# Shaping a nanobody against an archaeal SpoVT-AbrB domain protein

A threonine projects from a helix of the target, offering a hydroxyl group amid alanines and leucines. The target is an archaeal SpoVT-AbrB domain-containing protein, and the binder is a 122-residue nanobody. All structures here are computed, and the effect of each swap is inferred from the modelled interface, not measured.

Target: MVGENISSVDTKGRVLIPQGLRDALSLKAGERVILELDTATKTIHLSPSHEKKLLRLQIMLDDKPGSLASAATSLAEMGVDLVNTHSHSSDRGEKAVWTVDCNPGKATVQDIKANLGKVWAKLLSAEWE

Starting binder: QVQLVESGGGLVQAGASLRLSCAASGSLSYSGFAFMGWYRQAPGKQRELVAAISIGSDSTNYADSVKGRFTISRDRAKNMVYLQMNSLKPEDTAVYYCNFVAQGFRRRGLSWGQGTQVTVSS

Predicted starting complex, target first:
């Protein structure tokens, strides 16, 4: 029992979560987890992901510097939880399309569209997954 | 949980330099991306991004109006972010705000400092 929480990182960066910890979290095979770096303690927090429904946003970022940081700030100010993000490399030359799976909280798609427009980002689509 | 405190503002002559500092306290937690950045707001204008730095990669981005004159950097050991402002112009006059924004958060992943005034006179 004592010491069961030691595991090794392999050459592919994988780590076994010991069964005792998996049981404590009711974490089953195939279930997704959220990993968050805590920079103050240099630790990674792992928690089960139980997201049922997410709103998928596709956002065209302007070619202006810092447009990703600005778009993220705008969404966060509206209370939108950014659960997952995807790279989108097809338009890297002039404009990027940023794909975000989010929990919009109380923000409506119209709120998101209007506020992204203020930071030169354009909402291309919003679809529930 | 992240609290941000800016310092280093003041009144200077055109052409001078200033260095702004932002001290971050508490845990910085993120899962995909995180940025610290400097924004500014002049009287009667909307707040605008000045510079941002990615916490994960240290990649930097600058507004066109400050490229070549301003440099954002950070000290990981001290949990500090800096904005070195050289060749200051009267149009740089504004309140400067530090922020932190990160993926994988509810409102705790967005933080703003209180602001520090920079005034550049002719």
């Amino acid at each position: 029992m004592v010491g069961e929480n030691i595991s090794s990182v392999d050459t592919k960066g994988r780590v076994l979560i010991p069964q005792g910890l998996r049981d404590a979290l009711s974490l089953k095979a195939g279930e997704r987890v959220i990993l968050e770096l805590d920079t103050a303690t240099k630790t990674i927090h792992l928690s089960p992901s139980h997201e049922k429904k997410l709103l998928r946003l596709q956002i065209m970022l302007d070619d202006k510097p810092g447009s990703l940081a600005s778009a993220a700030t705008s969404l966060a100010e509206m209370g939108v939880d950014l659960v997952n993000t995807h790279s989108h490399s097809s338009d890297r030359g002039e404009k990027a399309v940023w794909t975000v799976d989010c929990n919009p909280g109380k923000a409506t798609v119209q709120d998101i569209k209007a506020n992204l427009g203020k930071v030169w980002a354009k909402l291309l689509s919003a679809e529930w997954e | 949980q992240v609290q941000l405190v800016e310092s280093g503002g003041g009144l200077v002559q055109a052409g001078a330099s200033l260095r702004l500092s932002c001290a971050a306290s508490g845990s910085l937690s993120y899962s995909g991306f995180a940025f610290m950045g400097w924004y500014r707001q002049a009287p009667g204008k909307q707040r605008e991004l000045v510079a941002a730095i990615s916490i994960g990669s240290d990649s930097t981005n600058y507004a066109d109006s400050v490229k070549g004159r301003f440099t954002i950097s950070r000290d990981r050991a001290k949990n500090m972010v800096y904005l070195q402002m050289n060749s200051l112009k009267p149009e740089d006059t504004a309140v400067y705000y530090c922020n932190f924004v990160a993926q994988g958060f509810r409102r705790r992943g967005l933080s703003w400092g209180q602001g520090t005034q920079v005034t550049v006179s002719s």

Numbering runs sequentially along each chain and follows no antibody scheme. The threonine is target T73, which hydrogen-bonds to binder Y39 and N99. Each candidate is built on, and compared with, the best design so far, called the baseline.

## R108L

Binder R108, in CDR3, has no stable contact with the target. Under R108L, the interface is predicted to become stronger, and this candidate becomes the baseline.

The leucine lies against target A72, L75, A76 and L82, and its backbone hydrogen-bonds to target D81, although binder Q103 loses its packing on target L82. This nonpolar patch between helix and strand probably suits a hydrocarbon side chain better than a charged one.

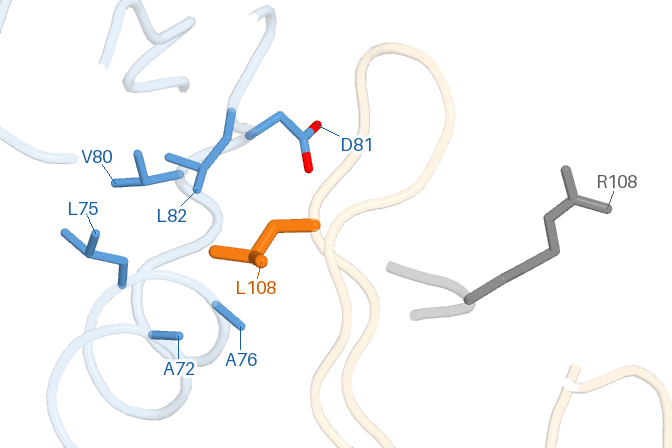
R108L beside target A72, L75, A76 and L82, with the old side chain gray, the new one orange and target residues blue. The close-ups each come from a single predicted structure, whose polar contacts are dashed; the text counts only contacts that most of the models share.

## F35W and F105S

Binder F35, in CDR1, rests on target L68 and A69, while F105, in CDR3, rests on target E36 and H45. Adding F35W and F105S should make binding much weaker, so the baseline stands.

W35 keeps target A69 but trades L68 for loop residues P65 and G66, and S105 finds no lasting partner. Binder F33 loses target L82, and binder L49 loses target G66. Either swap could be responsible.

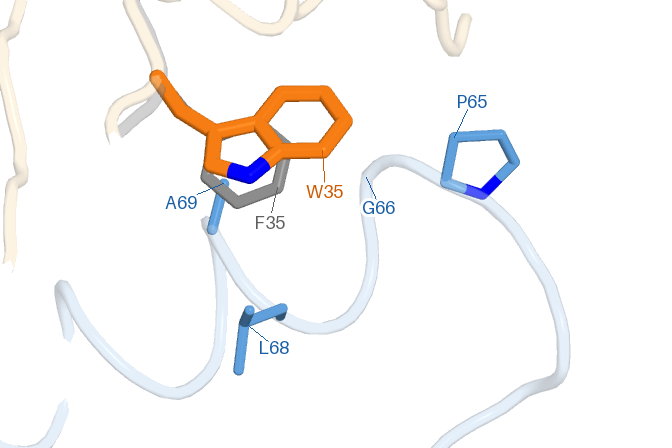
F35W with target P65, G66, L68 and A69.

## S31G and Q103Y

Binder S31, in CDR1, grazes target D38, and Q103, in CDR3, leans on target T85. The predicted affinity with S31G and Q103Y roughly equals the baseline's, and neither is kept.

G31 makes no stable contact. Y103 covers target L82 and T85 and hydrogen-bonds to the V83 backbone, while binder F33 loses that same L82. The gain and loss may offset each other.

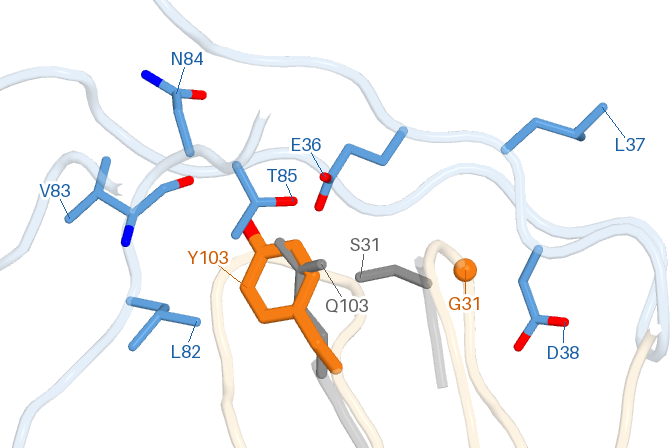
S31G and Q103Y near target D38, L82, V83 and T85.

## G32V and Q103Y

Binder G32, in CDR1, has no regular partner, and Q103 still leans on target T85. Checked in silico, G32V with Q103Y looks like a wash, leaving the baseline unchanged.

V32 only brushes target T85. Y103 lies on target L82 and T85 and hydrogen-bonds to the L82 and V83 backbones, while binder F33 again gives up L82. Extra hydrogen bonds need not bring a net gain.

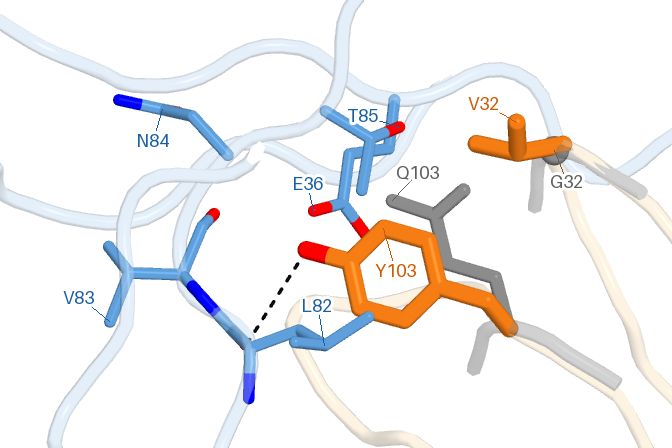
G32V and Q103Y along target L82 through T85.

## N61G and Q103Y

Binder N61, in CDR2, presses against target P65 and G66, and Q103 sits on target T85. Relative to the baseline, N61G with Q103Y is predicted to strengthen the association, and both are carried forward.

G61 just skims the loop. Y103 again takes target L82 from binder F33, keeps T85 and bonds to the V83 backbone. Binder L49 and A63 now reach target W120, and binder Y39 packs against target T73. Removing the asparagine may let the framework settle closer, though neither swap is tested alone.

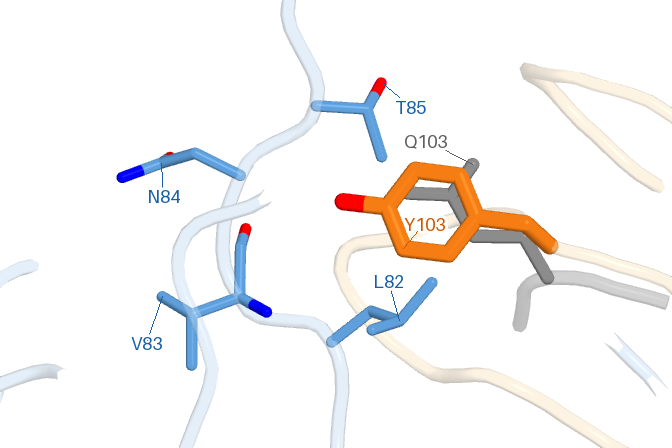
Q103Y with target L82, V83, N84 and T85.

## S31R and F33Y

In CDR1, binder S31 grazes target E36, while F33 nestles against target L68, A72 and W98. With S31R and F33Y, the complex is expected to form far less readily, so both are dropped.

R31 touches the target only lightly. Y33 retains target L68 and hydrogen-bonds to S87 but leaves A72 and W98, and binder Y39 and L110 stop packing on target T73. A hydroxyl may fit poorly among these nonpolar residues, but the arginine could also contribute.

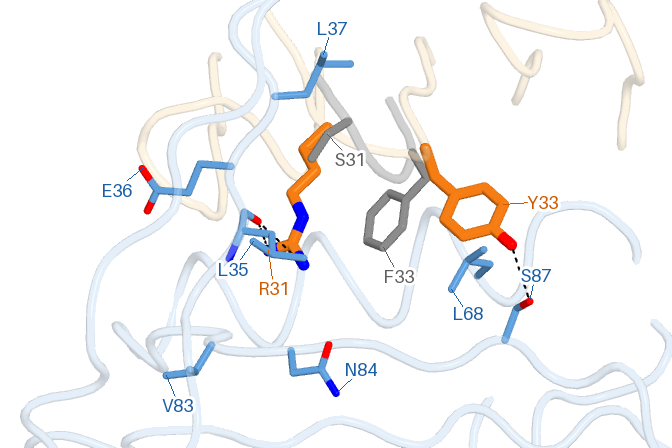
S31R and F33Y near target E36, L68, V83 and S87.

## G61M and V101G

Binder G61 skims target P65 and G66, and V101, in CDR3, sits on target A69 and A72. Under G61M and V101G, the modelled interface becomes much weaker, and the baseline holds.

No reliable binding arrangement emerges, so there are no new contacts to interpret. Methionine could crowd the loop, or glycine could leave a gap over the helix.

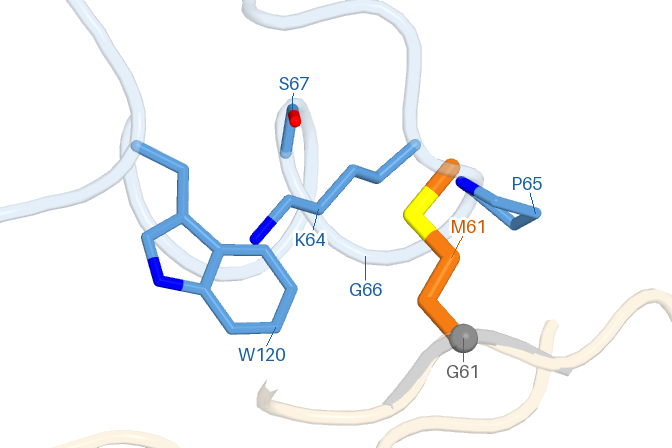
G61M laid onto the earlier design's pose, near target P65, G66, S67 and W120.

## F35W and F105S

This pair returns on a baseline that now carries G61 and Y103. Binder F35 rests on target L68 and A69, while F105 contacts target D38 and H45 and makes a backbone hydrogen bond with E36. Adding F35W and F105S should make binding tighter, and this candidate becomes the baseline.

W35 again covers target P65, G66 and A69, while S105 brushes E36 and H45. Binder L49 moves from target G66 to S70, and binder A63 loses target W120. The contacts do not clearly explain the reversal. Glycine at binder position 61 may leave room for tryptophan beside the same loop, but Y103 is also new since the earlier attempt.

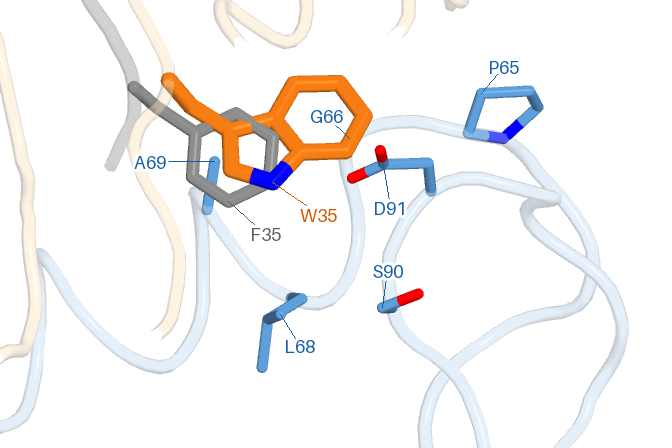
F35W beside target P65, G66, L68 and A69.

## G56P

Binder G56, in CDR2, makes no stable contact. The computed affinity with G56P about matches the baseline's, so glycine stays.

Proline also stays clear of the target, and binder R106 loses target I34. Restricting the backbone here apparently offers little.

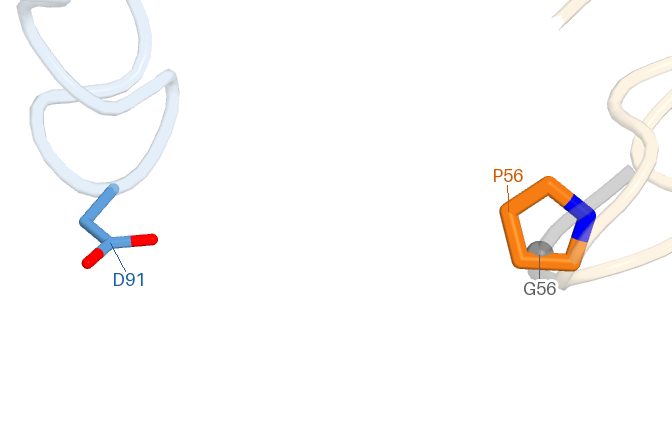
G56P shown with target D91.

## G56R and L110Y

Binder G56 lacks a partner, whereas L110, in CDR3, lies across target T73, A76 and E77. In silico, G56R with L110Y looks like a downgrade and is set aside.

R56 finds no partner either. Y110 keeps target A76 and E77 but loses T73. Hydrogen bonds from binder Y39 to target T73 and from binder R106 to target N84 disappear. The tyrosine is the likelier cause, since it sits in the interface.

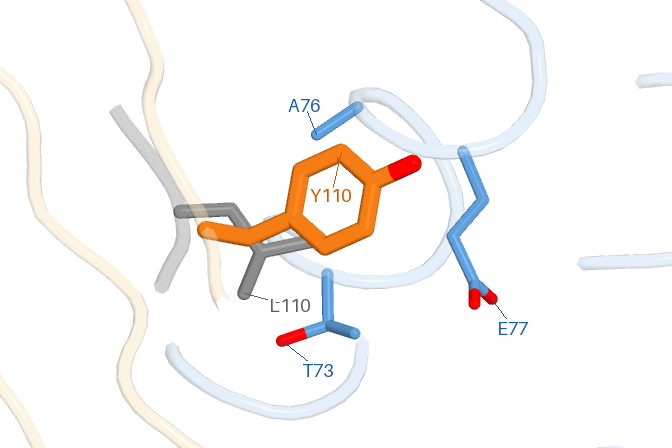
L110Y with target T73, A76 and E77.

## G61I and S105N

Binder G61 grazes target P65, and S105 grazes target E36 and H45. Relative to the baseline, G61I with S105N greatly weakens the predicted association, and neither is retained.

I61 meets target S67, N105 has no stable contact, and binder L49 loses target S70. A branched side chain may hold the framework away, although the asparagine's share is unknown.

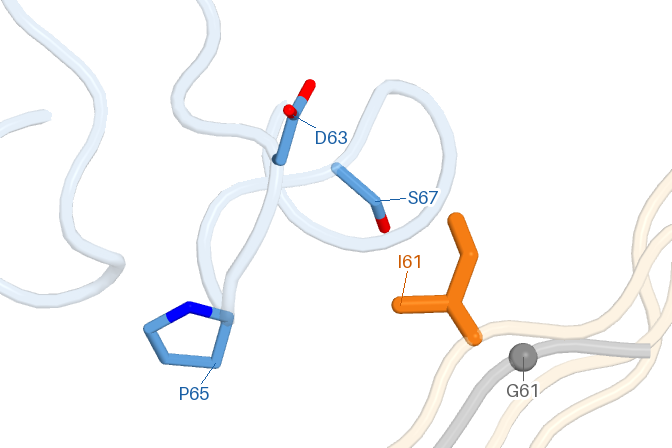
G61I near target D63, P65 and S67.

## G61D

Here binder G61, still grazing target P65, changes alone. With G61D, the complex is expected to form less readily, so glycine remains.

D61 contacts target K64, P65 and G66 and hydrogen-bonds to the G66 backbone, yet binder L49 loses target S70 and W120. A side chain here seems to gain local contacts at the framework's expense, which would fit the results with asparagine, methionine and isoleucine too.

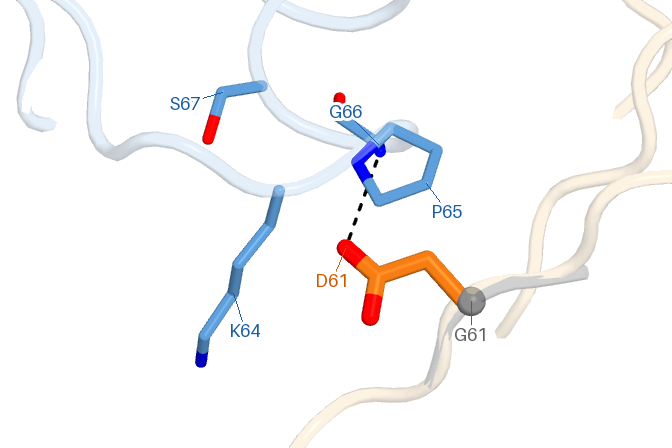
G61D beside target K64, P65, G66 and S67.

## R106G

Binder R106, in CDR3, lies along target I34, E36 and V83, hydrogen-bonding to N84 and, through a backbone bond, to E36. Under R106G, the predicted interface is neither stronger nor weaker, and the baseline is kept.

G106 merely brushes target D81, L82 and V83. The contacts do not explain why so much can be lost so cheaply; perhaps immobilizing a flexible arginine costs about what it returns.

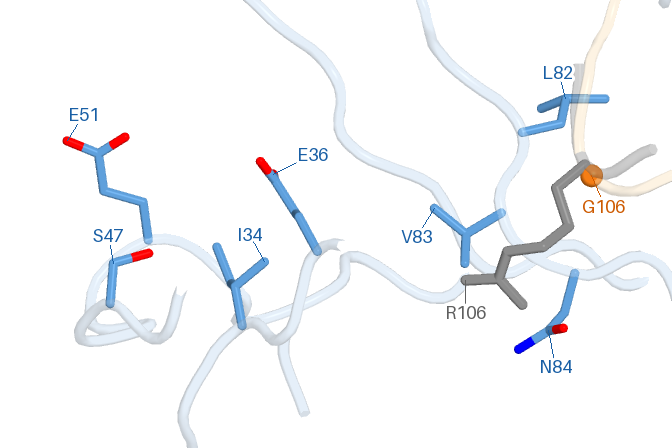
R106G near target I34, E36, V83 and N84.

## F33Y

Binder F33 still nestles against target L68, A72 and W98. Adding F33Y alone should make binding much weaker, and phenylalanine stays.

Y33 holds no stable contact. Binder Y103 gains target L68 but loses L82 and its bond to the V83 backbone, and binder R106 loses its bond to target N84. As the earlier tyrosine variant suggested, this nonpolar site probably cannot accommodate the hydroxyl without rearrangement.

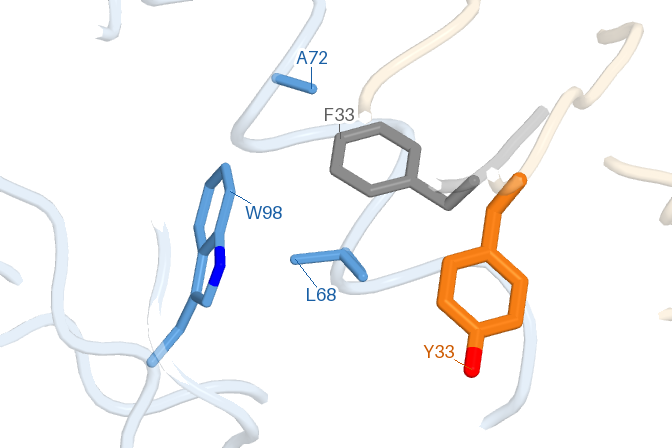
F33Y with target L68, A72 and W98.

## S31V

Binder S31 now has no regular partner. The predicted affinity with S31V is level with the baseline's, so serine is retained.

Valine makes no lasting contact either, suggesting that small residues here contribute little.

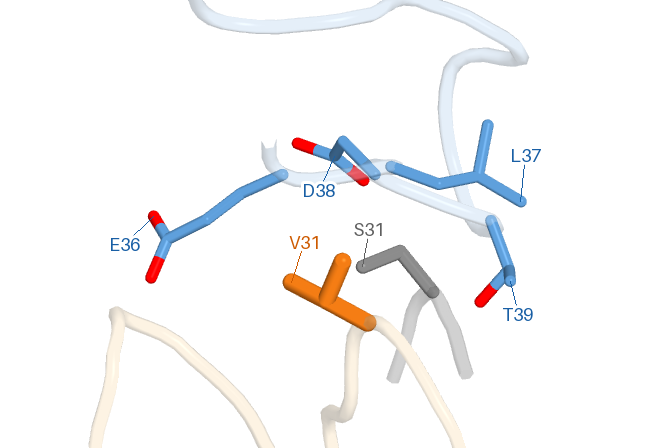
S31V near target E36 through T39.

## L110Y

Binder L110, spanning target T73, A76 and E77, now changes alone. Checked in silico, L110Y looks like a downgrade, and the baseline stands.

Y110 again keeps target A76 and E77 but loses T73. Binder Y39 loses its hydrogen bond to that threonine, and binder R106 loses target V83 and N84. Tyrosine thus suffices for the decline seen with G56R, probably because its ring fits the helix less snugly than leucine.

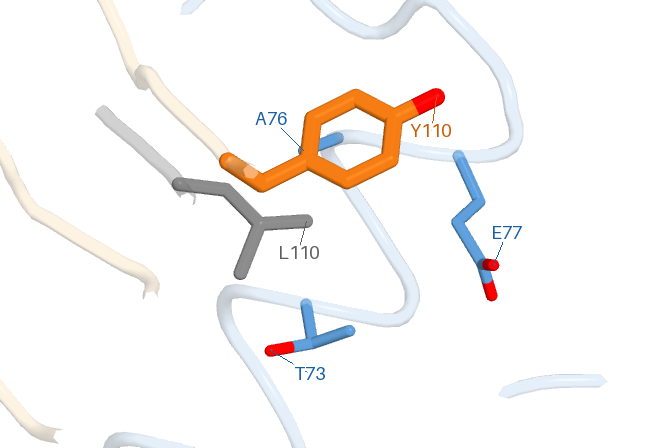
L110Y beside target T73, A76 and E77.

## The resulting design

The best design carries F35W, N61G, Q103Y, F105S and R108L. Its interface is modelled with confidence, and it is predicted to bind far better than the starting nanobody.

Final binder: QVQLVESGGGLVQAGASLRLSCAASGSLSYSGFAWMGWYRQAPGKQRELVAAISIGSDSTGYADSVKGRFTISRDRAKNMVYLQMNSLKPEDTAVYYCNFVAYGSRRLGLSWGQGTQVTVSS

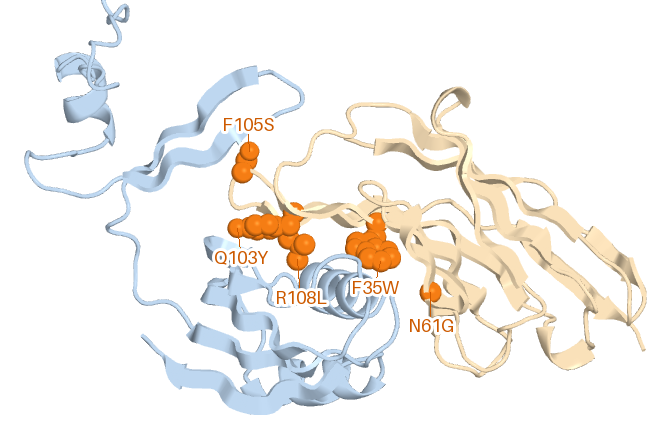
The whole final complex, with the target pale blue, the binder pale orange and side chains that differ from the start as orange spheres.

## What this target wants

The predictions favor nonpolar coverage of the target's helix and neighboring strand. That means phenylalanine at binder position 33 against target L68, A72 and W98, leucine at 108 against target A72, L75, A76 and L82, and leucine at 110 across target T73, A76 and E77. Binder V101 and Y103 extend this surface, though their separate value is unresolved.

Polar contacts accompany the packing. Binder Y39 and N99 hydrogen-bond to target T73, binder R47 and W112 engage target E77, and binder D64 forms a salt bridge with target K64. None of these binder residues is varied here.

Near target P65 and G66, the models favor glycine at binder position 61, with W35 and S105 helping as a pair only once G61 and Y103 are present. They argue against tyrosine at binder positions 33 and 110 and against larger residues at 61, while offering little reward for the swaps tried at 31, 32, 56 and 106.